Engineer: The target is a plasmid stabilization system protein from Shewanella, possibly a single domain of it. The site is mostly helical, with glutamates and an aspartate set among hydrophobic side chains. How does an antibody Fv cover the oily parts without leaving the nearby charges unpartnered?

The target sequence is MSVVKLEYTKTFEDTVNSAISHYSQWNEEIAVIERIEAVIDAFEVSVMQNPLSHSLCQELVELGVTQVRHAIKEDFRILYEVSYVSGEVLITVLLFLSQRQSIQNQLINHCLVYK

The starting Fv is VH: EVQLQQSGPELVQPGASVKISCKTSGYTNFLKIIHWVKQSHGKSLEWIGGIAQQKGLTSYKQSFKDKATLTVDKSSSTAYMELNSLTSEDSAVYYCATILTPYWGQGTLVTVSA VL: DILLTQSPAILSVSPGERVSFSCRASQSVSNYLHWFQQRINGSPRLLIEYGSRLASGIPSRFSGSGSGTDFTLTINSVESEDIADYYCQQSLRDVRTFGSGTKLEIK

Modelled complex:
């Protein structure tokens, strides 16, 4: 697999912005943004090297969703899926969650972007 | 691959202003903070400030609040730092960087003629 | 502003030796302390993030330890390419600060 593409969904961007707003209650906003930027960059490095390097999200497997993986870094989870389009690997990044957020509630709130 | 390309060296007179550019290419992370750092000859690194591209939010070191102005043009992926009222103490190499997402520009030498 | 004090100012060691760099913060920065290398005429390069995490592409001979106010960067077997200045930097506050630096010389 030599070509890997990465796409961020609108829902991912919305959940990132929600996390920024949430953590900015206790921290300087630019520091929160920088920390989350670093988390996203580390995620990009790992999945561009190996799209399947992170395990399936067990909470979603228990709900019958078996294609969503999660990368855990610091206090955050990044949910994504891997698909194959025209001989290329496509990583679709779905949700950005803090360790304190319910995955089930976030999926219910954002199921409109799940195809 | 990610590159931060800065504008070329500047030779300017005291009292003038200079605007340094920092163009980002290959950076896919939609959260981008561009930091600016001063390094005078033979001296340590000094953080000037940062700008978050998404919201235009800025933060400055107090000593630079009246010296530096950070802006960003999102459409061209270019960040700018303007230094006003230049003196010989402003002669330095200036870097743009994403610091913890570990990309640094090549530096821009600013020389203020005495 | 949070002051970062690096010591010593100069380290002079032989190739293959283990060397440690010290950074002390004037108040706790938790684990928001990072280490950078700057070779002569080069841009700074991130080595260690968040006290102990090795940055991507950095050789495993580099390691970091510490939290709160006392931090250490270690090179377990110094190579000639490690001749550089080394800086610590804190990101706990929006206003970032760098240490004064430690110069590594190879005998």

Analyst: Everything here is computed rather than measured, with binding changes reflecting how a structure prediction model rates each variant's interface. Numbering is sequential along each chain. H: and L: mark the binder's heavy and light chains, and unprefixed residues belong to the target.

At the start, CDR-H1 reaches both a largely hydrophobic patch around Phe12, Val16 and Ile20 and an acidic helix face bearing Glu34, Glu37, Asp41 and Glu44. CDR-H2 lies near Glu29 and Ile30, while CDR-H3 and the light chain add contacts along the acidic helix. Each candidate is built on and compared with the incumbent, the best design so far.

Engineer: What does H:Y27G/H:F30S/L:Y50D do?

Analyst: Predicted binding is reduced. In the starting design, H:Tyr27 hydrogen-bonds to Glu37 and Asp41, H:Phe30 rests against Tyr8, Phe12, Glu13 and Val16, and L:Tyr50 in CDR-L2 grazes Arg35 and Ala38. The candidate has no reliable pose, so removing three aromatic rings is a plausible cause, but no single mutation can be blamed.

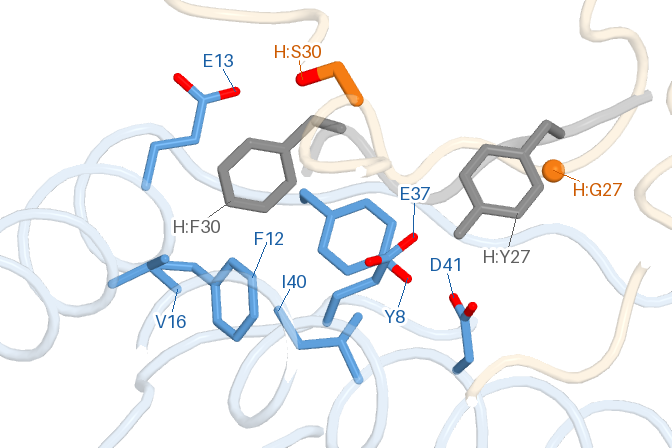
H:Y27G and H:F30S are shown with Tyr8, Phe12, Val16, Glu37 and Asp41, with old side chains gray, new ones orange and target residues blue. In every panel, a dashed line is a polar contact in that particular model; the text follows the consensus of the predictions, so the two can differ.

Engineer: And H:T28F/H:N29H/H:T101K?

Analyst: It is far inferior by the score. H:Thr28 hydrogen-bonds to Glu44, H:Asn29 to Asp41 and the Glu37 backbone, and H:Thr101 in CDR-H3 to Asp41. Larger replacements may disrupt this polar network, though the model cannot place the candidate with confidence.

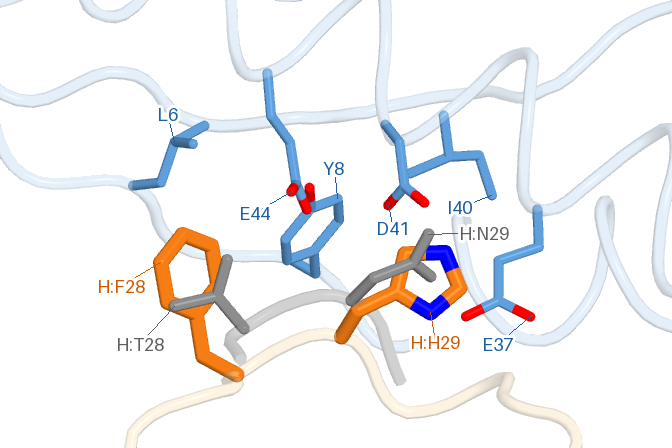
H:T28F and H:N29H appear with Tyr8, Glu37, Ile40, Asp41 and Glu44.

Engineer: How does H:A52L/H:T101E/L:R96G fare?

Analyst: It is much less likely to bind, by the model, and its pose is uncertain. In the incumbent, H:Ala52 in CDR-H2 sits against Ile33, and L:Arg96 in CDR-L3 forms a salt bridge with Glu34. Crowding at Ile33, losing that bridge and putting a glutamate near Glu37 and Asp41 could each contribute.

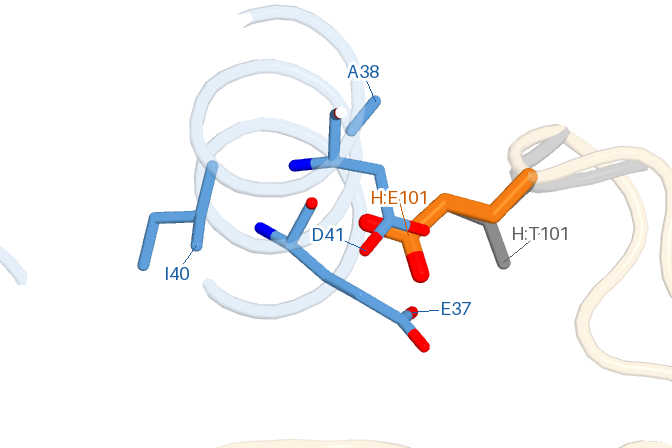
H:T101E, laid onto the earlier design's pose, is shown with Glu37, Ala38, Ile40 and Asp41.

Engineer: What about H:F30D/H:K55Y/H:L100V?

Analyst: Predicted binding is sharply reduced, again without a dependable pose. The candidate puts a charge where H:Phe30 meets the hydrophobic patch, removes the salt bridge from H:Lys55 to Glu29, and shortens H:Leu100, which lies against Glu34. Their separate costs are unknown.

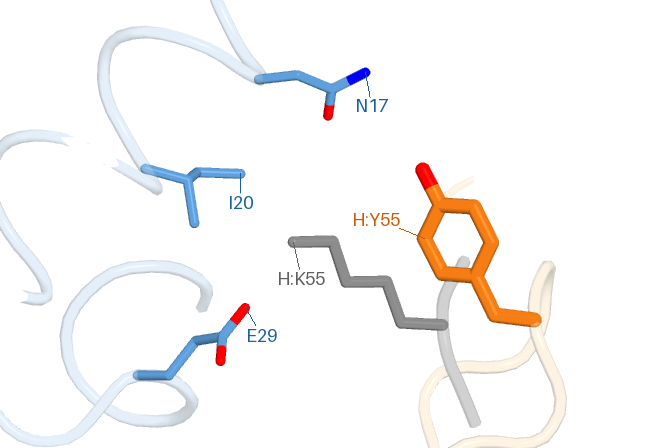
H:K55Y, superimposed on the earlier design's pose, appears with Asn17, Ile20 and Glu29.

Engineer: What happens with H:Y27G alone?

Analyst: It is predicted to destabilize the complex. Glycine keeps neither the tyrosine's hydrogen bonds to Glu37 and Asp41 nor its packing on Asp41. H:Lys32 gains a salt bridge to Asp41, but that apparently does not compensate.

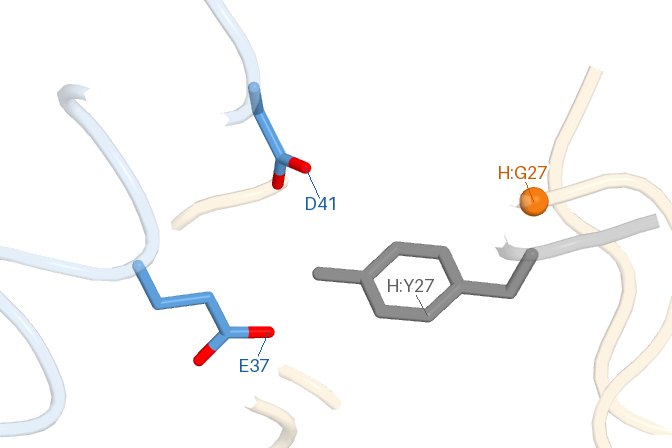
H:Y27G is shown with Glu37 and Asp41.

Engineer: And H:T101K alone?

Analyst: Predicted binding is essentially unchanged. The threonine's contacts with Glu37, Ala38 and Asp41 disappear, and the lysine finds no lasting partner, so those contacts seem dispensable. The earlier drop with H:T28F/H:N29H/H:T101K therefore probably involves the CDR-H1 mutations. The starting design remains the incumbent.

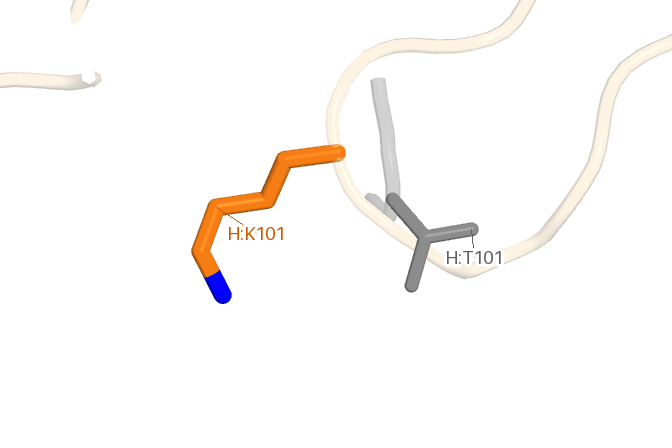
H:T101K is shown with the old binder laid onto the new pose and no target residue near enough to draw.

Engineer: What does H:I33T, in CDR-H1, do?

Analyst: It is predicted to stabilize the complex and becomes the incumbent. The isoleucine lies against Ile30, Ile33 and Glu34, with a backbone hydrogen bond to Glu37. Threonine gives up both isoleucine contacts, keeps the rest and adds a side-chain hydrogen bond to Glu37. A hydroxyl for that carboxylate seems worth more than the lost hydrophobic packing.

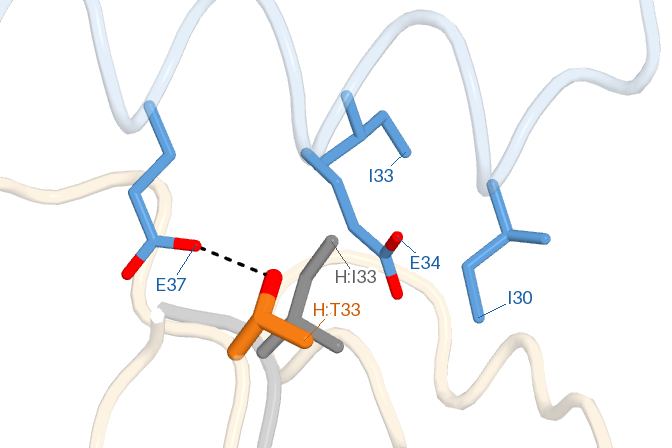
H:I33T appears with Ile30, Ile33, Glu34 and Glu37.

Engineer: How about H:L31G, in the same loop?

Analyst: It is inferior by the score. The leucine nestles among Val16, Ile20, Ile33, Ile36, Glu37 and Ile40, whereas glycine only brushes Glu37. H:Tyr27 and H:Asn29 also lose their hydrogen bonds to Glu37, suggesting that the leucine both fills a hydrophobic pocket and positions the loop.

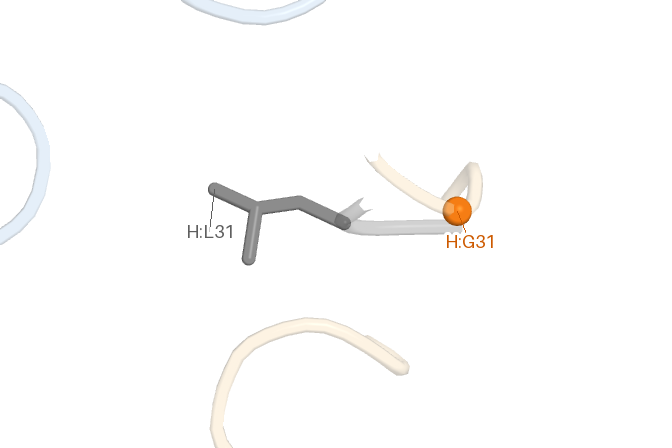
H:L31G is shown with the old binder placed on the new pose and no target residue within drawing range.

Engineer: What comes of H:I99V/L:S30G/L:S91N?

Analyst: Predicted binding is improved, and all three mutations carry forward. H:Val99 in CDR-H3 lies against Glu34 and Glu37 just as the isoleucine does. Neither light-chain position, in CDR-L1 and CDR-L3, holds a steady contact before or after. The contacts do not explain the gain.

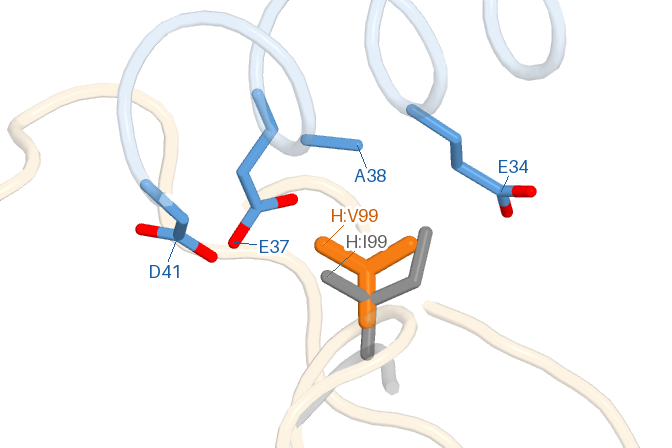
H:I99V is shown with Glu34, Glu37, Ala38 and Asp41.

Engineer: And L:R93N, in CDR-L3?

Analyst: It is about level by the score, so the incumbent stays. Arginine and asparagine both merely skim Ala31. A positive charge with no acidic partner appears to add little.

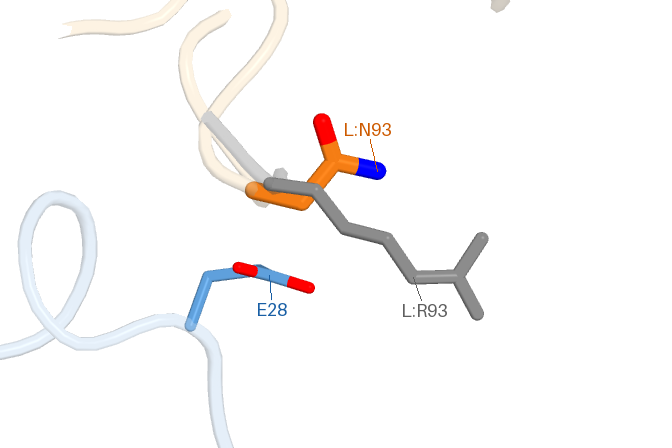
L:R93N appears with Glu28.

Engineer: What does H:P102K, in CDR-H3, do?

Analyst: The candidate is more likely to bind, by the model, and takes over as incumbent. Proline has no steady target contact, while lysine forms a salt bridge with Asp41. H:Thr98 gains a hydrogen bond to Glu37, and H:Val99 and H:Leu100 add packing, although H:Tyr27 and H:Asn29 lose their bonds to Asp41. Unlike the lysine tried at H:101, this one reaches a carboxylate, which probably helps, as may freeing the backbone from proline.

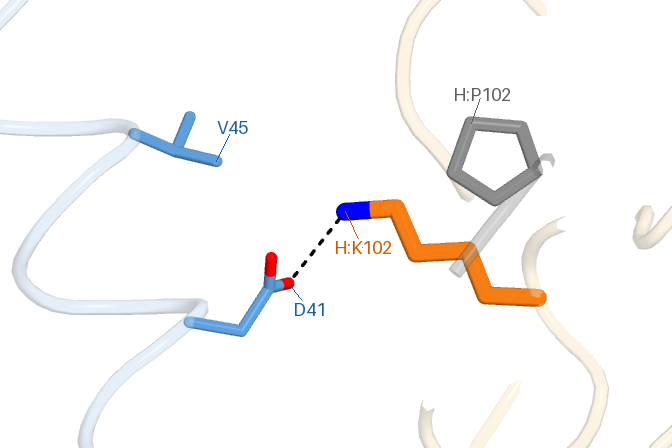
H:P102K is shown with Asp41 and Val45.

Engineer: How does H:L31T/H:Y103G/L:D94E compare?

Analyst: It is far inferior by the score and has no trustworthy pose. In the incumbent, H:Tyr103 only grazes Asp41, and L:Asp94 sits beside the like-charged Glu28, a repulsion that glutamate would not remove. Given the glycine result, a smaller, polar residue in the pocket of H:Leu31 is a likely contributor, though it is not isolated here.

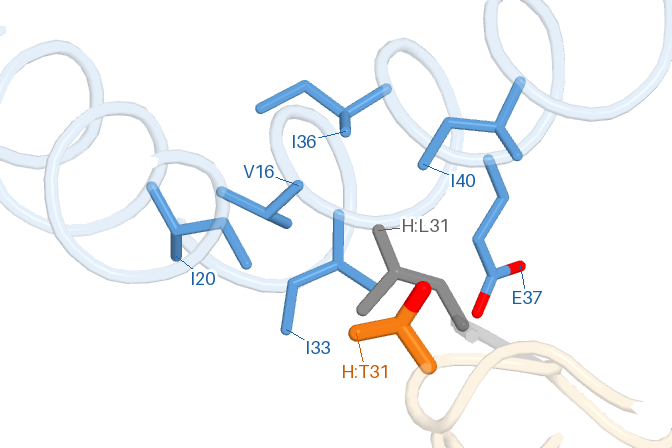
H:L31T appears with Val16, Ile20, Ile33, Ile36, Glu37 and Ile40.

Engineer: What about H:Q54T, in CDR-H2?

Analyst: Predicted binding is about the same, and the mutation is not kept. The glutamine makes only glancing contact with Ile33 in the incumbent, and threonine makes none that persists, so there is apparently little to lose.

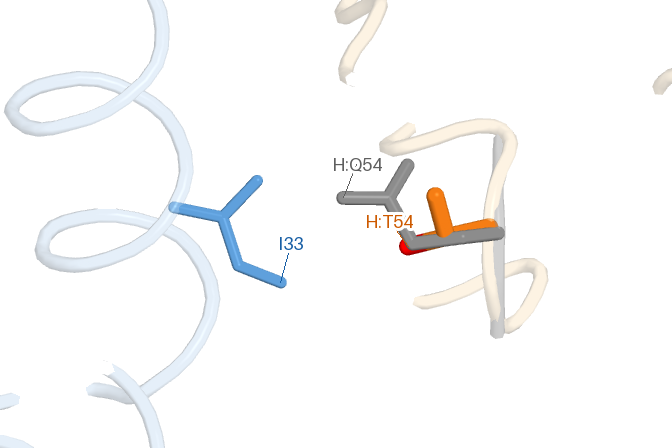
H:Q54T is shown with Ile33.

Engineer: And H:L31E?

Analyst: It is predicted to destabilize the complex greatly. Glutamate loses the leucine's hydrophobic contacts and just brushes Glu37, while H:Tyr27 and H:Asn29 again lose their bonds to that residue. A carboxylate is costly to bury and would be repelled by Glu37, which may explain a steeper drop than with glycine.

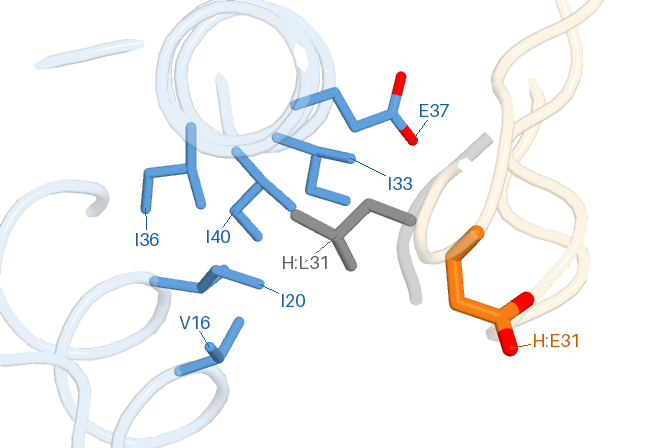
H:L31E appears with Val16, Ile20, Ile33, Ile36, Glu37 and Ile40.

Engineer: What is the effect of H:K55P?

Analyst: It is less likely to bind, by the model. The salt bridge to Glu29 gives way to a faint contact with Ile33, and H:Ala52 slips off Ile30. The lost charge pair is the simplest explanation, although proline may also reshape CDR-H2.

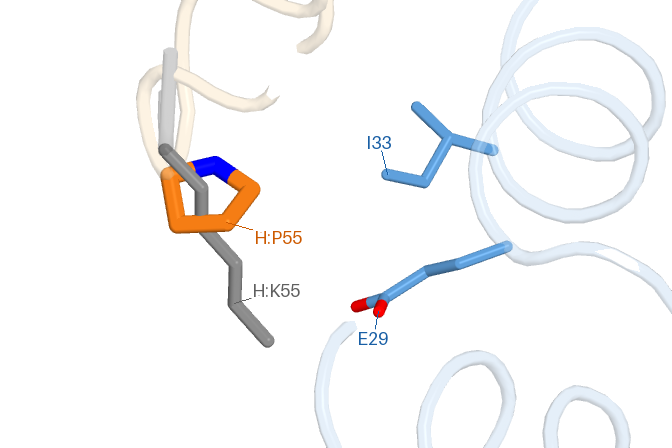
H:K55P is shown with Glu29 and Ile33.

Engineer: How does H:L57P/L:R93Y/L:D94K fare?

Analyst: Predicted binding is reduced. H:Pro57 keeps the leucine's contact with Glu29 and adds Ile30, while L:Tyr93 loses the arginine's light touch on Ala31 and Arg35. L:Lys94 removes the repulsion with Glu28 but forms no salt bridge. Elsewhere, H:Ala52, H:Thr98 and H:Val99 lose contacts with Ile30, Glu37 and Asp41, respectively. Those losses may matter, but cannot be traced to one mutation.

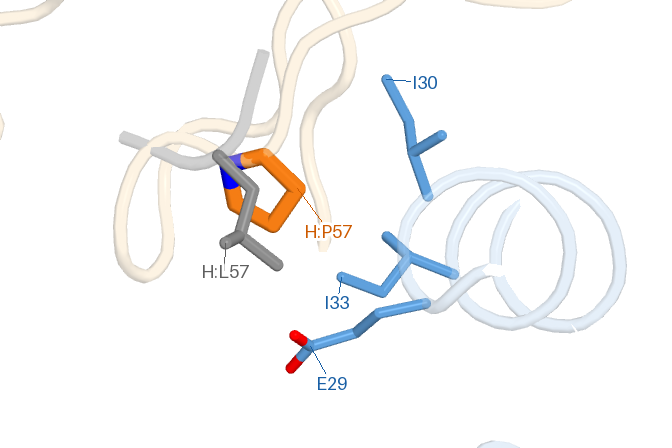
H:L57P appears with Glu29, Ile30 and Ile33.

Engineer: What about H:F30I/H:K32Y/H:I34M, all in CDR-H1?

Analyst: It is superior by the score and becomes the incumbent. H:Phe30 by now touches only Glu13 and Val16, whereas isoleucine also reaches Tyr8 and Phe12. H:Tyr32 grazes Glu37 as the lysine does, and H:34 has no steady target contact either way. H:Thr33, H:Gln54 and H:Tyr103 gain packing on Glu37, Ile33 and Asp41, respectively. Better coverage of the hydrophobic patch is a plausible reason, but the three mutations share the credit.

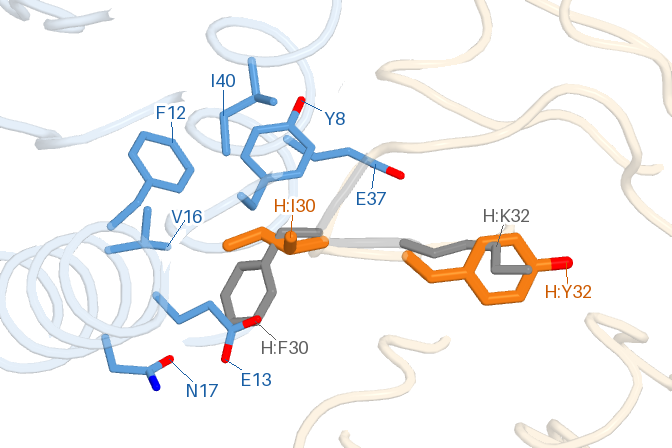
H:F30I and H:K32Y are shown with Tyr8, Phe12, Glu13, Val16 and Glu37.

Engineer: And H:Y27M/H:I30L/H:Y32E?

Analyst: It is much less likely to bind, by the model. H:Met27 trades the hydrogen bond to Glu37 for contact with Met48, H:Leu30 loses Val16, and H:Glu32 brings a negative charge near Glu37. H:Asn29 also loses its hold on Ile40 and the Glu37 backbone. Weaker pairing around Glu37 may be responsible, despite new hydrogen bonds from L:Asp94, but the effects cannot be separated.

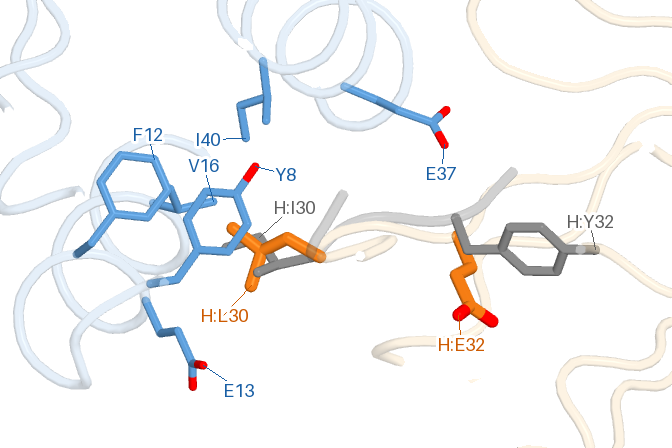
H:I30L and H:Y32E appear with Tyr8, Phe12, Glu13, Val16, Glu37 and Ile40.

Engineer: Which design comes out best overall?

Analyst: The one carrying H:F30I/H:K32Y/H:I33T/H:I34M/H:I99V/H:P102K/L:S30G/L:S91N. Its predicted binding is greatly improved over the start, and its interface is modelled with confidence.

The final sequence is VH: EVQLQQSGPELVQPGASVKISCKTSGYTNILYTMHWVKQSHGKSLEWIGGIAQQKGLTSYKQSFKDKATLTVDKSSSTAYMELNSLTSEDSAVYYCATVLTKYWGQGTLVTVSA VL: DILLTQSPAILSVSPGERVSFSCRASQSVGNYLHWFQQRINGSPRLLIEYGSRLASGIPSRFSGSGSGTDFTLTINSVESEDIADYYCQQNLRDVRTFGSGTKLEIK

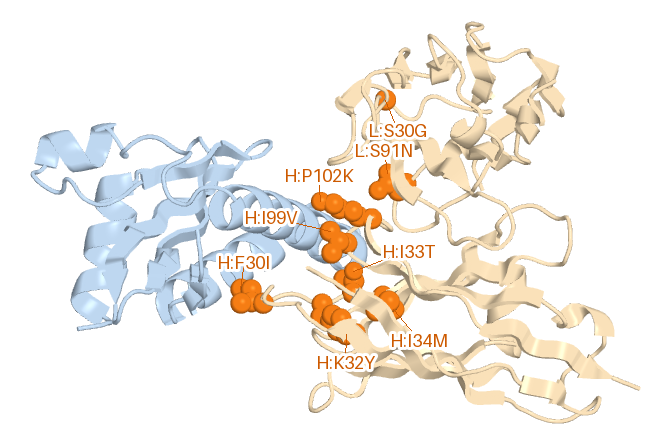
The whole final complex shows the target in pale blue, the binder in pale orange and side chains that differ from the start as orange spheres.

Engineer: So what does this target want from a binder?

Analyst: The predictions favor a hydrophobic anchor surrounded by well-placed partners for the carboxylates. The anchor is H:Leu31, among Val16, Ile20, Ile33 and Ile36, with a hydrophobic neighbor such as H:Ile30 covering Tyr8 and Phe12. Glu37 is best served by hydrogen-bond donors, notably H:Tyr27 and H:Thr33.

Single mutations support lysines at H:55, facing Glu29, and H:102, facing Asp41. H:Thr28, H:Asn29 and the bridge from L:Arg96 to Glu34 look worth keeping, though they are only changed in combinations. H:54, H:101 and L:93 tolerate the single substitutions tried.

The predictions argue against shrinking or charging the anchor, stripping donors from around Glu37, or placing acids near it. Positive charge appears to help only where it actually reaches a carboxylate.